# Nanobody variants against an EthD domain

The target was an EthD domain-containing protein from Actinomycetota, and the sequence used may represent a single domain of it.

Target sequence: MPKGVMVIQTSPSDPSREDEFNEWYSNTHLPEVCEVPGIVAARRYRVLDDTDPARHSYLAIYELEADDLTATLKELRARTASGQIGLSDTLRLDPPPSIAIYELLE

Starting sequence of the 122-residue nanobody (VHH): QVQLVETGGGLVQAGGSLRLSCAASGNNFIIYAMGWYRQAPGKQRELVAAIDYYGWINYADSVQGRFTISRDNAKNAVYLQMNSLTPEDTAVYFCNAKAVPRGRGPENYAYWGQGTQVTVSS

The predicted pose of the binder on its target:
Amino acid sequence: MPKGVMVIQTSPSDPSREDEFNEWYSNTHLPEVCEVPGIVAARRYRVLDDTDPARHSYLAIYELEADDLTATLKELRARTASGQIGLSDTLRLDPPPSIAIYELLE
Amino acid sequence: QVQLVETGGGLVQAGGSLRLSCAASGNNFIIYAMGWYRQAPGKQRELVAAIDYYGWINYADSVQGRFTISRDNAKNAVYLQMNSLTPEDTAVYFCNAKAVPRGRGPENYAYWGQGTQVTVSS
């Protein structure tokens, strides 16, 4: 079965709202993304090495596992486009979140 | 609230091209996705193309390879380049924006333009 990861780096829009950002991300956003068939798990990380102030403060790694990873990503994009997976104003958009998607090498 | 202004519709011969534009205005909102939907007479409104804050693009299968969506984040604007048009593309095209209010909890809203007519003659 094809496997991969989706790697997303984010930051709060305002340092004073960091707790609100983390609550939304962990308790609302992460579960909504994991409802997409083929996104089977996720973990969140805080930046450990903060020597670069332009670096995003948080990382989410989603585990992908499906017979057709392209179909998984198409469904994710459809839910984002429709607003079924929404946004919080606590998410910084400038600089924008970074995203990268990788398939597992066998 | 968010207001959407669409331009670029009109009449074009089959095989021709049109470019649609939509600009969003409004205060106290973050617009995180914009796109185009269309509705032909007697049909339901359907997605044509959308682009979100990651830069992810979603095209309807019927327009893949012929239409190109792009955005200008500084202007909160979205564009649809429509090539190789056929009479089946005839519809009212609606700009759409997904937004969240600033300074409030995560409550998401969808906004729609008035629509612009695209008519493709054979």
């Amino acid at each position: 079965m094809p496997k991969g990861v989706m790697v997303i780096q984010t930051s709060p829009s305002d340092p004073s709202r960091e707790d609100e950002f983390n609550e939304w991300y962990s308790n609302t956003h992460l579960p909504e993304v994991c409802e997409v068939p083929g996104i089977v798990a996720a973990r969140r990380y805080r930046v450990l090495d903060d020597t670069d102030p332009a670096r995003h403060s948080y990382l989410a790694i989603y585990e992908l596992e499906a017979d057709d990873l392209t179909a998984t990503l198409k469904e994710l994009r459809a839910r984002t486009a429709s607003g079924q997976i929404g946004l919080s104003d606590t998410l910084r958009l400038d600089p924008p979140p970074s995203i990268a998607i990788y398939e597992l090498l066998e | 609230q968010v207001q959407l202004v669409e331009t670029g519709g009109g009449l074009v011969q089959a095989g021709g091209s049109l470019r649609l534009s939509c600009a969003a205005s409004g205060n106290n909102f973050i617009i995180y996705a914009m796109g185009w939907y269309r509705q032909a007479p007697g049909k339901q409104r359907e997605l044509v193309a959308a682009i979100d804050y990651y830069g992810w693009i979603n095209y309807a299968d019927s327009v893949q390879g012929r239409f190109t969506i792009s955005r200008d984040n500084a202007k909160n604007a979205v564009y649809l380049q429509m090539n190789s048009l056929t009479p089946e593309d005839t519809a009212v095209y609606f700009c759409n924006a997904k937004a969240v209010p600033r300074g409030r909890g995560p409550e998401n809203y969808a906004y729609w333009g008035q629509g612009t007519q695209v008519t493709v003659s054979s």

Numbering is sequential along each chain and follows no antibody scheme. The site covered a target helix carrying Lys74 to Ser82, the following loop through Leu87 and Asp89, and a nonpolar patch around Leu91, Leu93 and Pro97. Of the binder's three recognition loops, CDR2 lay against the helix and patch, while CDR1 and CDR3 mainly met the target loop.

Nothing was assayed; all structures and effects on binding were predicted by a model. Every mutation was in the binder.

## CDR contacts across the site

In the p.Ala50Val, p.Tyr54Lys, p.Asn108Ala variant, predicted binding was far weaker than in the starting design. Binder Tyr54 had rested on target Ile8, Pro97 and Ile99, and binder Asn108 had hydrogen-bonded to the target's Leu87 backbone. No reliable pose emerged. Lysine probably suited that nonpolar surface poorly, and alanine could not supply the side-chain bond.

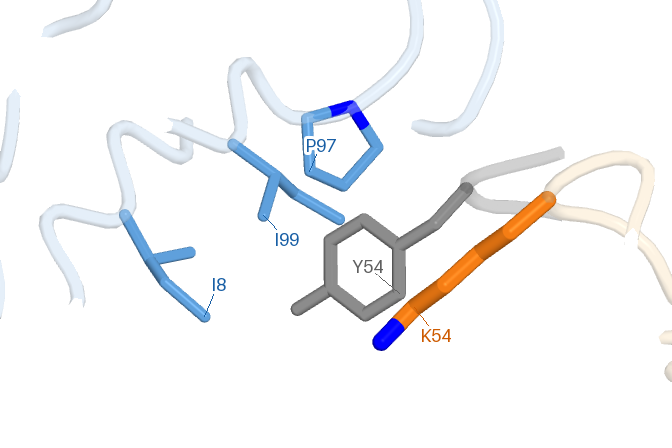
Binder p.Tyr54Lys, with the old side chain gray, the new one orange, and target Ile8, Pro97 and Ile99 blue. Here and below, any dashes link polar atoms that lie close in one sampled model; only those that persist from model to model count as bonds in the text.

Variant p.Tyr32Phe, p.Lys98Glu had much lower computed affinity than the start. Binder Tyr32 had touched target Leu87, and binder Lys98 had hydrogen-bonded to the target's Ala81 backbone. The model could not place this variant with confidence. Glutamate cannot donate that bond, a plausible but untested cause.

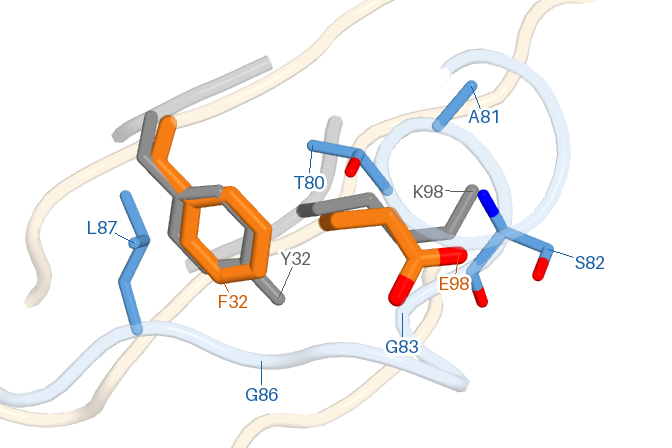
Binder p.Tyr32Phe and p.Lys98Glu near target Ala81, Ser82, Gly83 and Leu87.

With p.Asp52Phe and p.Arg102Glu, the complex was predicted to form far less readily than with the start. Binder Asp52 had lain against target Thr80, while binder Arg102 had only grazed target Asp89. Crowding by the ring or repulsion between acids was possible, but no dependable structure showed either.

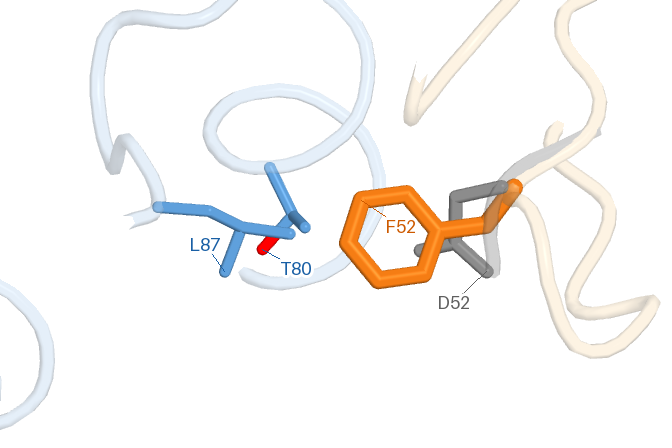
Binder p.Asp52Phe beside target Thr80 and Leu87.

In the p.Tyr32Ser, p.Ala50Leu variant, modelled binding was weaker than in the start. Serine still touched target Leu87, and leucine made fuller contact with target Ala81. Despite new hydrogen bonds elsewhere, binder Asp61 lost its salt bridge to target Lys74 and binder Lys98 its bond to target Ala81, suggesting an unfavorable shift along the helix.

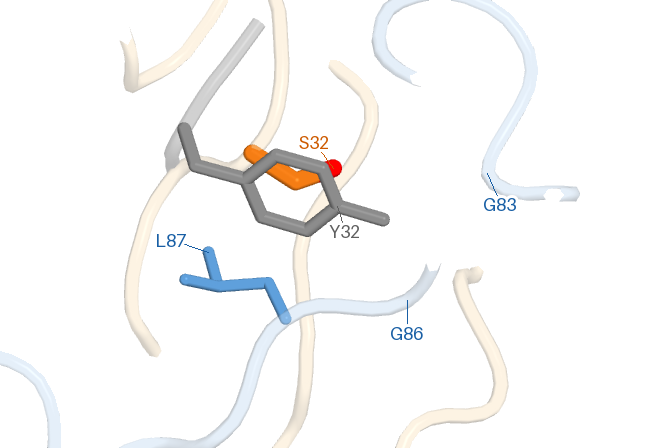
Binder p.Tyr32Ser near target Gly83, Gly86 and Leu87.

Variant p.Gly103Asp, p.Asn108Tyr fell far below the start in predicted affinity. The glycine backbone had hydrogen-bonded to target Asp89, and the asparagine to the target's Leu87 backbone. The new pose was uncertain; an acid beside target Asp89, or a ring replacing a compact amide, may have disrupted these bonds.

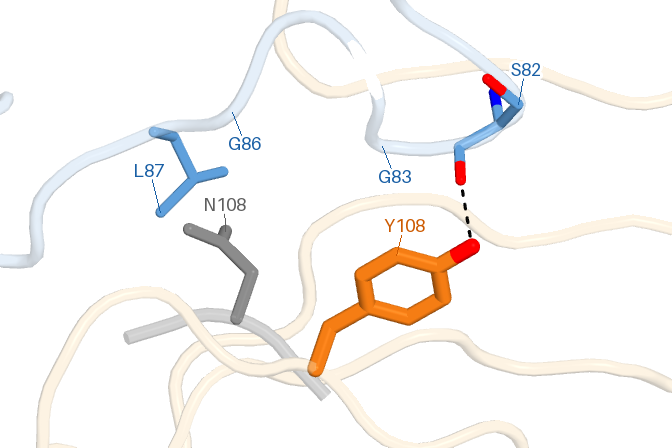
Binder p.Asn108Tyr near target Ser82, Gly83, Gly86 and Leu87.

With p.Tyr32Leu and p.Val100Gly, the complex was expected to form much less readily than with the start. The replaced side chains had covered target Leu87 and Asp89, respectively. No convincing arrangement was found, perhaps because shrinking both left too little support for the target loop.

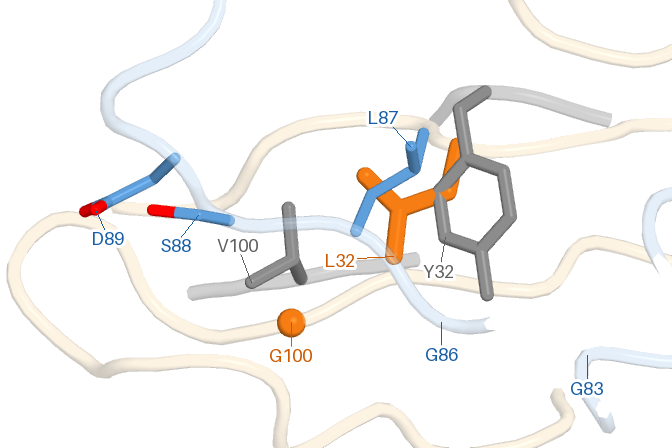
Binder p.Tyr32Leu and p.Val100Gly along target Leu87, Ser88 and Asp89.

In the p.Lys98Thr, p.Arg102Leu, p.Pro106Arg variant, computed binding was far weaker than in the start, which remained the best design so far. Binder Lys98 had held the end of the target helix, and binder Pro106 had met target Trp24 and Ser88. Threonine may have been too short or arginine too bulky, but the geometry was unresolved.

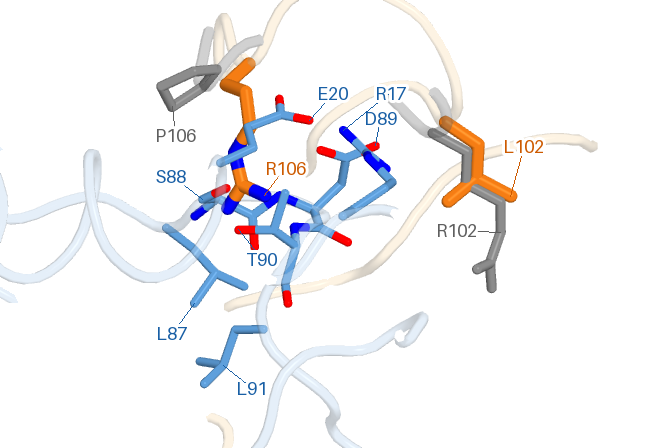
Binder p.Pro106Arg and p.Arg102Leu, overlaid on the earlier pose, near target Arg17, Glu20, Ser88 and Asp89.

## CDR2 and its neighbors at the helix and patch

Variant p.Tyr53Phe, p.Asn58Phe, p.Pro106Ser had higher predicted affinity than the start. Binder Asn58 had scarcely reached the helix, whereas Phe58 lay against target Lys74, Arg77 and Ala78. The long carbon stems of lysine and arginine can support a ring, making this a likely contributor, though it was not isolated. Binder Phe53 kept the tyrosine's contacts, and binder Ser106 retained target Ser88 but left Trp24. The backbones of binder Tyr59 and Gly105 gained hydrogen bonds to target Lys74 and Asp89, respectively. All three mutations were carried forward.

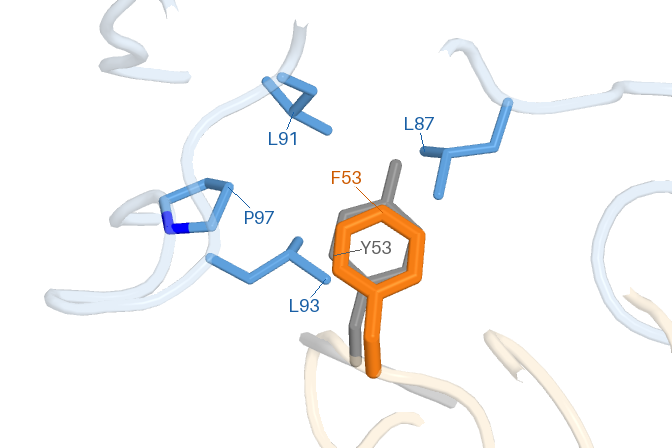
Binder p.Tyr53Phe with target Leu87, Leu91, Leu93 and Pro97.

With p.Tyr32Ser, p.Phe53Met and p.Arg104Ile, the complex was predicted to form less readily than with the best design so far. Serine lost target Gly86, and methionine lost target Leu91, Leu93 and Pro97, while binder position 104 stayed peripheral. New contacts elsewhere apparently did not repay the lost packing.

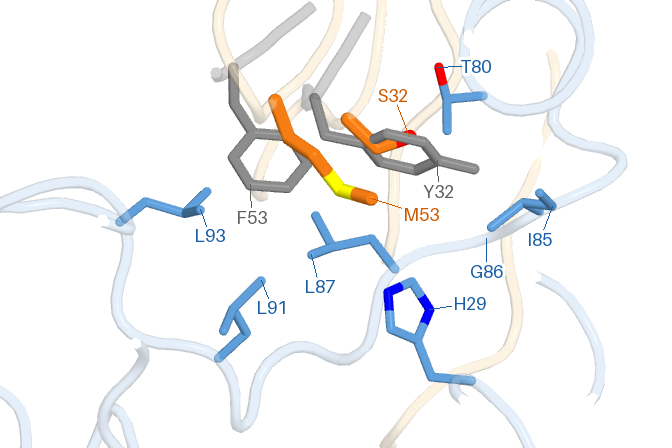
Binder p.Phe53Met and p.Tyr32Ser near target Gly86, Leu87, Leu91 and Leu93.

In the p.Asn28Asp, p.Asp52Asn, p.Trp56Met variant, modelled binding was stronger than in the best design so far. Binder position 28 made no lasting contact before or after, and position 52 moved from target Thr80 to Ala81. Methionine kept target Arg77 and added Thr80, giving up Met6, Leu76 and Ile99. Binder Tyr32 gained a hydrogen bond to the target's Gly83 backbone, although binder Phe53 left target Leu91 and Pro97. A neutral amide and a slimmer side chain may have seated CDR2 better on the helix. All three mutations were kept.

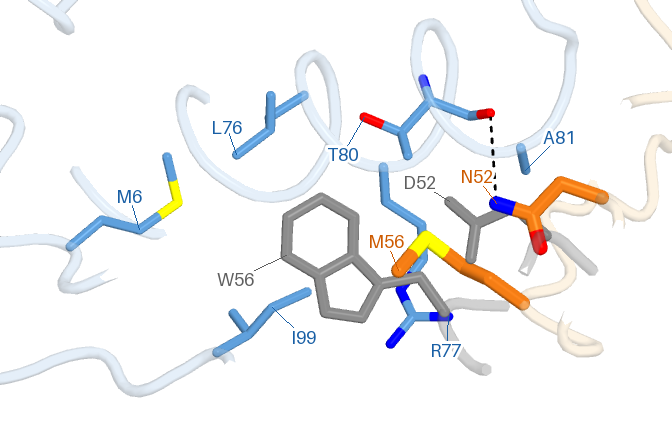
Binder p.Trp56Met and p.Asp52Asn near target Met6, Arg77, Thr80 and Ala81.

Variant p.Tyr32Leu, p.Ile51Trp had far lower computed affinity than this new best design. Leucine kept target Leu87 but lost Gly86 and the bond to Gly83, and tryptophan found no stable target partner. Binder Ala33, Leu47 and Ala50 all left target Ser82, so the bulky ring may have disturbed the binding face indirectly.

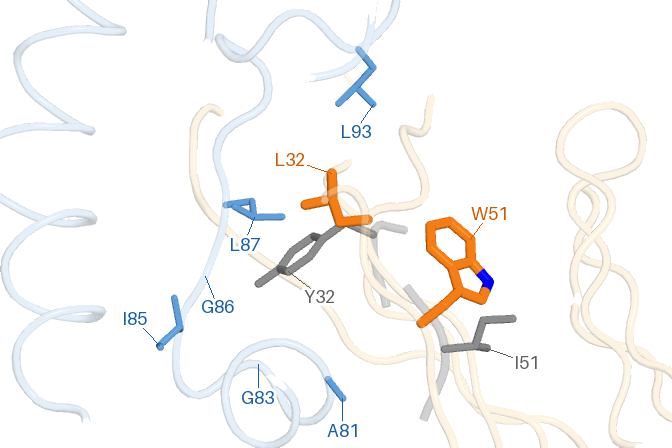
Binder p.Tyr32Leu and p.Ile51Trp near target Ala81, Gly83, Gly86 and Leu87.

With p.Phe58Asp and p.Val100Ile, the complex was expected to form much less readily than with the best design so far. Aspartate retained only target Ala78, abandoning Lys74 and Arg77 despite their opposite charge. Isoleucine gained contact with target Leu87 and Ser88. This suggested that covering the helix mattered more than matching its charge.

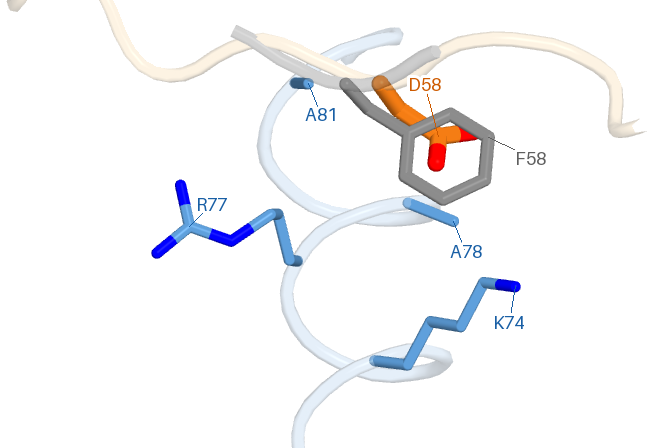
Binder p.Phe58Asp beside target Lys74, Arg77, Ala78 and Ala81.

## The target loop and its flanks

In the p.Phe58Trp, p.Lys98Gln, p.Gly105Asn variant, predicted binding was far weaker than in the best design so far. Tryptophan lost target Lys74, and glutamine lost the lysine's hydrogen bond to the target's Ser82 backbone. Asparagine touched target Glu20 and bonded to Ser88, but the glycine's backbone bonds to target Ser88 and Asp89 disappeared. Glycine's flexibility may have allowed that close approach.

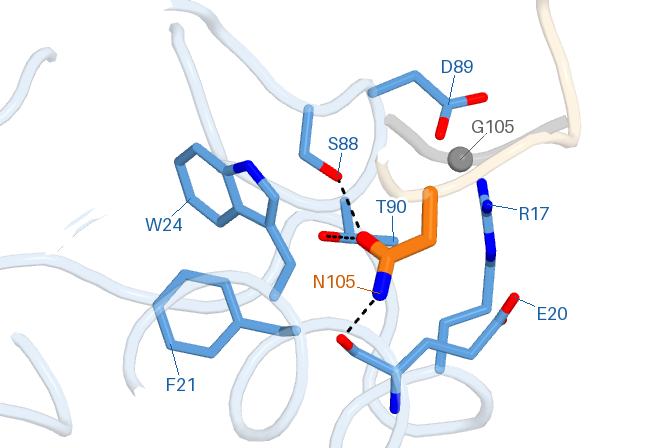
Binder p.Gly105Asn near target Glu20, Trp24, Ser88 and Asp89.

Variant p.Tyr32Leu, p.Phe53Gly had higher computed affinity than the best design so far. Leucine met target Leu87 and Ser88, giving up Gly83 and Gly86, while glycine only brushed target Leu87 and Leu93. Binder Asn52 gained target Leu87, and binder Tyr54 gained target Leu87 and Leu91. Removing the ring at binder position 53 probably let its neighbors settle onto the patch. Since p.Tyr32Leu had appeared in two much poorer variants, its value seemed to depend on the accompanying changes. Both mutations were retained.

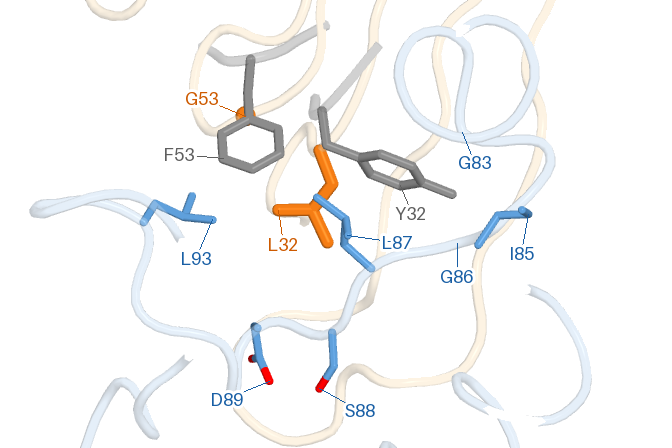
Binder p.Tyr32Leu and p.Phe53Gly near target Gly83, Leu87, Ser88 and Leu93.

With p.Tyr54Arg, p.Phe58Asn and p.Ser106Pro, the complex was predicted to form far less readily than with the updated best design. Binder Tyr54 had spanned the patch, Phe58 had covered the helix, and Ser106 had hydrogen-bonded to target Ser88. No trustworthy pose remained, plausibly because polar side chains replaced both rings.

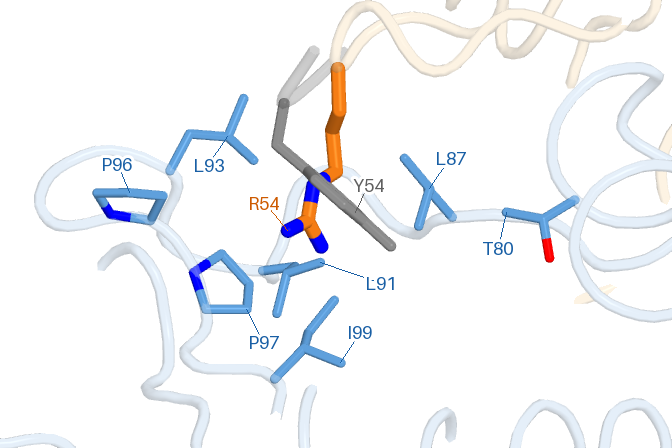
Binder p.Tyr54Arg with target Leu87, Leu91, Leu93, Pro96 and Pro97.

In the p.Leu32Arg, p.Phe58Ile, p.Asn96Asp variant, modelled binding was much weaker than in the best design so far. Arginine merely skimmed the loop where leucine had packed. Isoleucine touched target Ala78 and Ala81 but missed Lys74 and Arg77, and binder position 96 lost its faint contact with target Ser82. New hydrogen bonds from binder Asn52 apparently did not compensate.

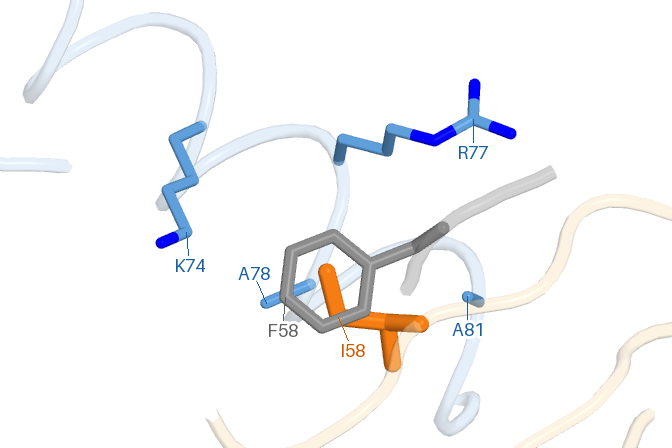
Binder p.Phe58Ile beside target Lys74, Arg77, Ala78 and Ala81.

Variant p.Ile30Thr, p.Asn52Gly, p.Tyr54Phe had far lower predicted affinity than the best design so far. The isoleucine had touched target Asp89, the asparagine target Ala81 and Leu87, and the tyrosine the patch. Each mutation trimmed a contacting side chain, but without a reliable structure the cause stayed unclear.

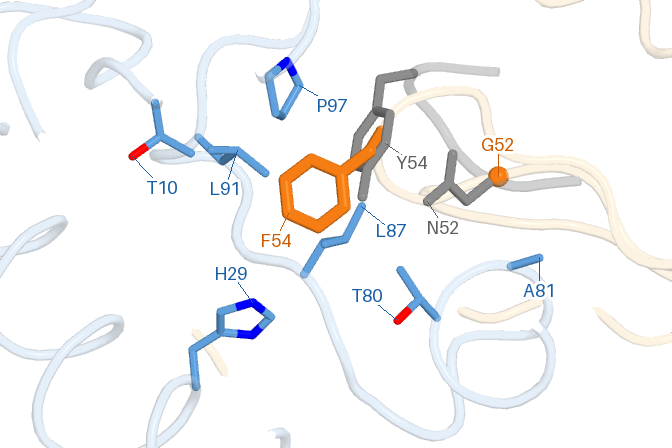
Binder p.Tyr54Phe and p.Asn52Gly, overlaid on the earlier pose, near target Ala81, Leu87, Leu91 and Pro97.

## The whole interface

The best design overall came from the p.Tyr32Leu, p.Phe53Gly variant. Its interface was modelled with confidence, and its predicted binding was far better than the start's. Relative to the start, it carried p.Asn28Asp, p.Tyr32Leu, p.Asp52Asn, p.Tyr53Gly, p.Trp56Met, p.Asn58Phe and p.Pro106Ser.

Final sequence: QVQLVETGGGLVQAGGSLRLSCAASGNDFIILAMGWYRQAPGKQRELVAAINGYGMIFYADSVQGRFTISRDNAKNAVYLQMNSLTPEDTAVYFCNAKAVPRGRGSENYAYWGQGTQVTVSS

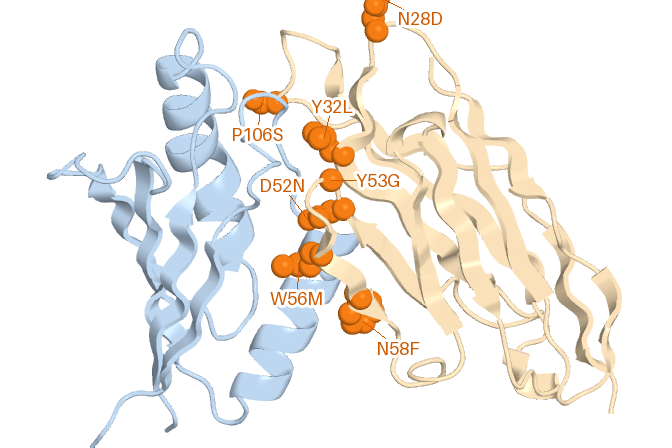
The final complex, with the target pale blue, the binder pale orange and side chains that differ from the start as orange spheres.

No mutation was tested alone, so preferences at single positions remained inferences. The predictions favored two aromatic anchors in the binder: Tyr54 on the leucine- and proline-rich patch, and Phe58 across target Lys74, Arg77 and Ala78. Around them, they favored binder Gly53 paired with Leu32, a neutral Asn52 and a flexible Met56, with framework Asp61 available for a salt bridge to target Lys74.

In the binder's CDR3, they favored keeping Lys98 and Asn108 to hydrogen-bond with the target backbone, Gly103 and Gly105 to approach target Asp89, and a small Ser106 beside target Ser88. They disfavored combinations that replaced those glycines, Lys98 or Asn108, put charge at either aromatic anchor, exchanged Phe58 even for another nonpolar residue, or added large rings at binder positions 51 or 52.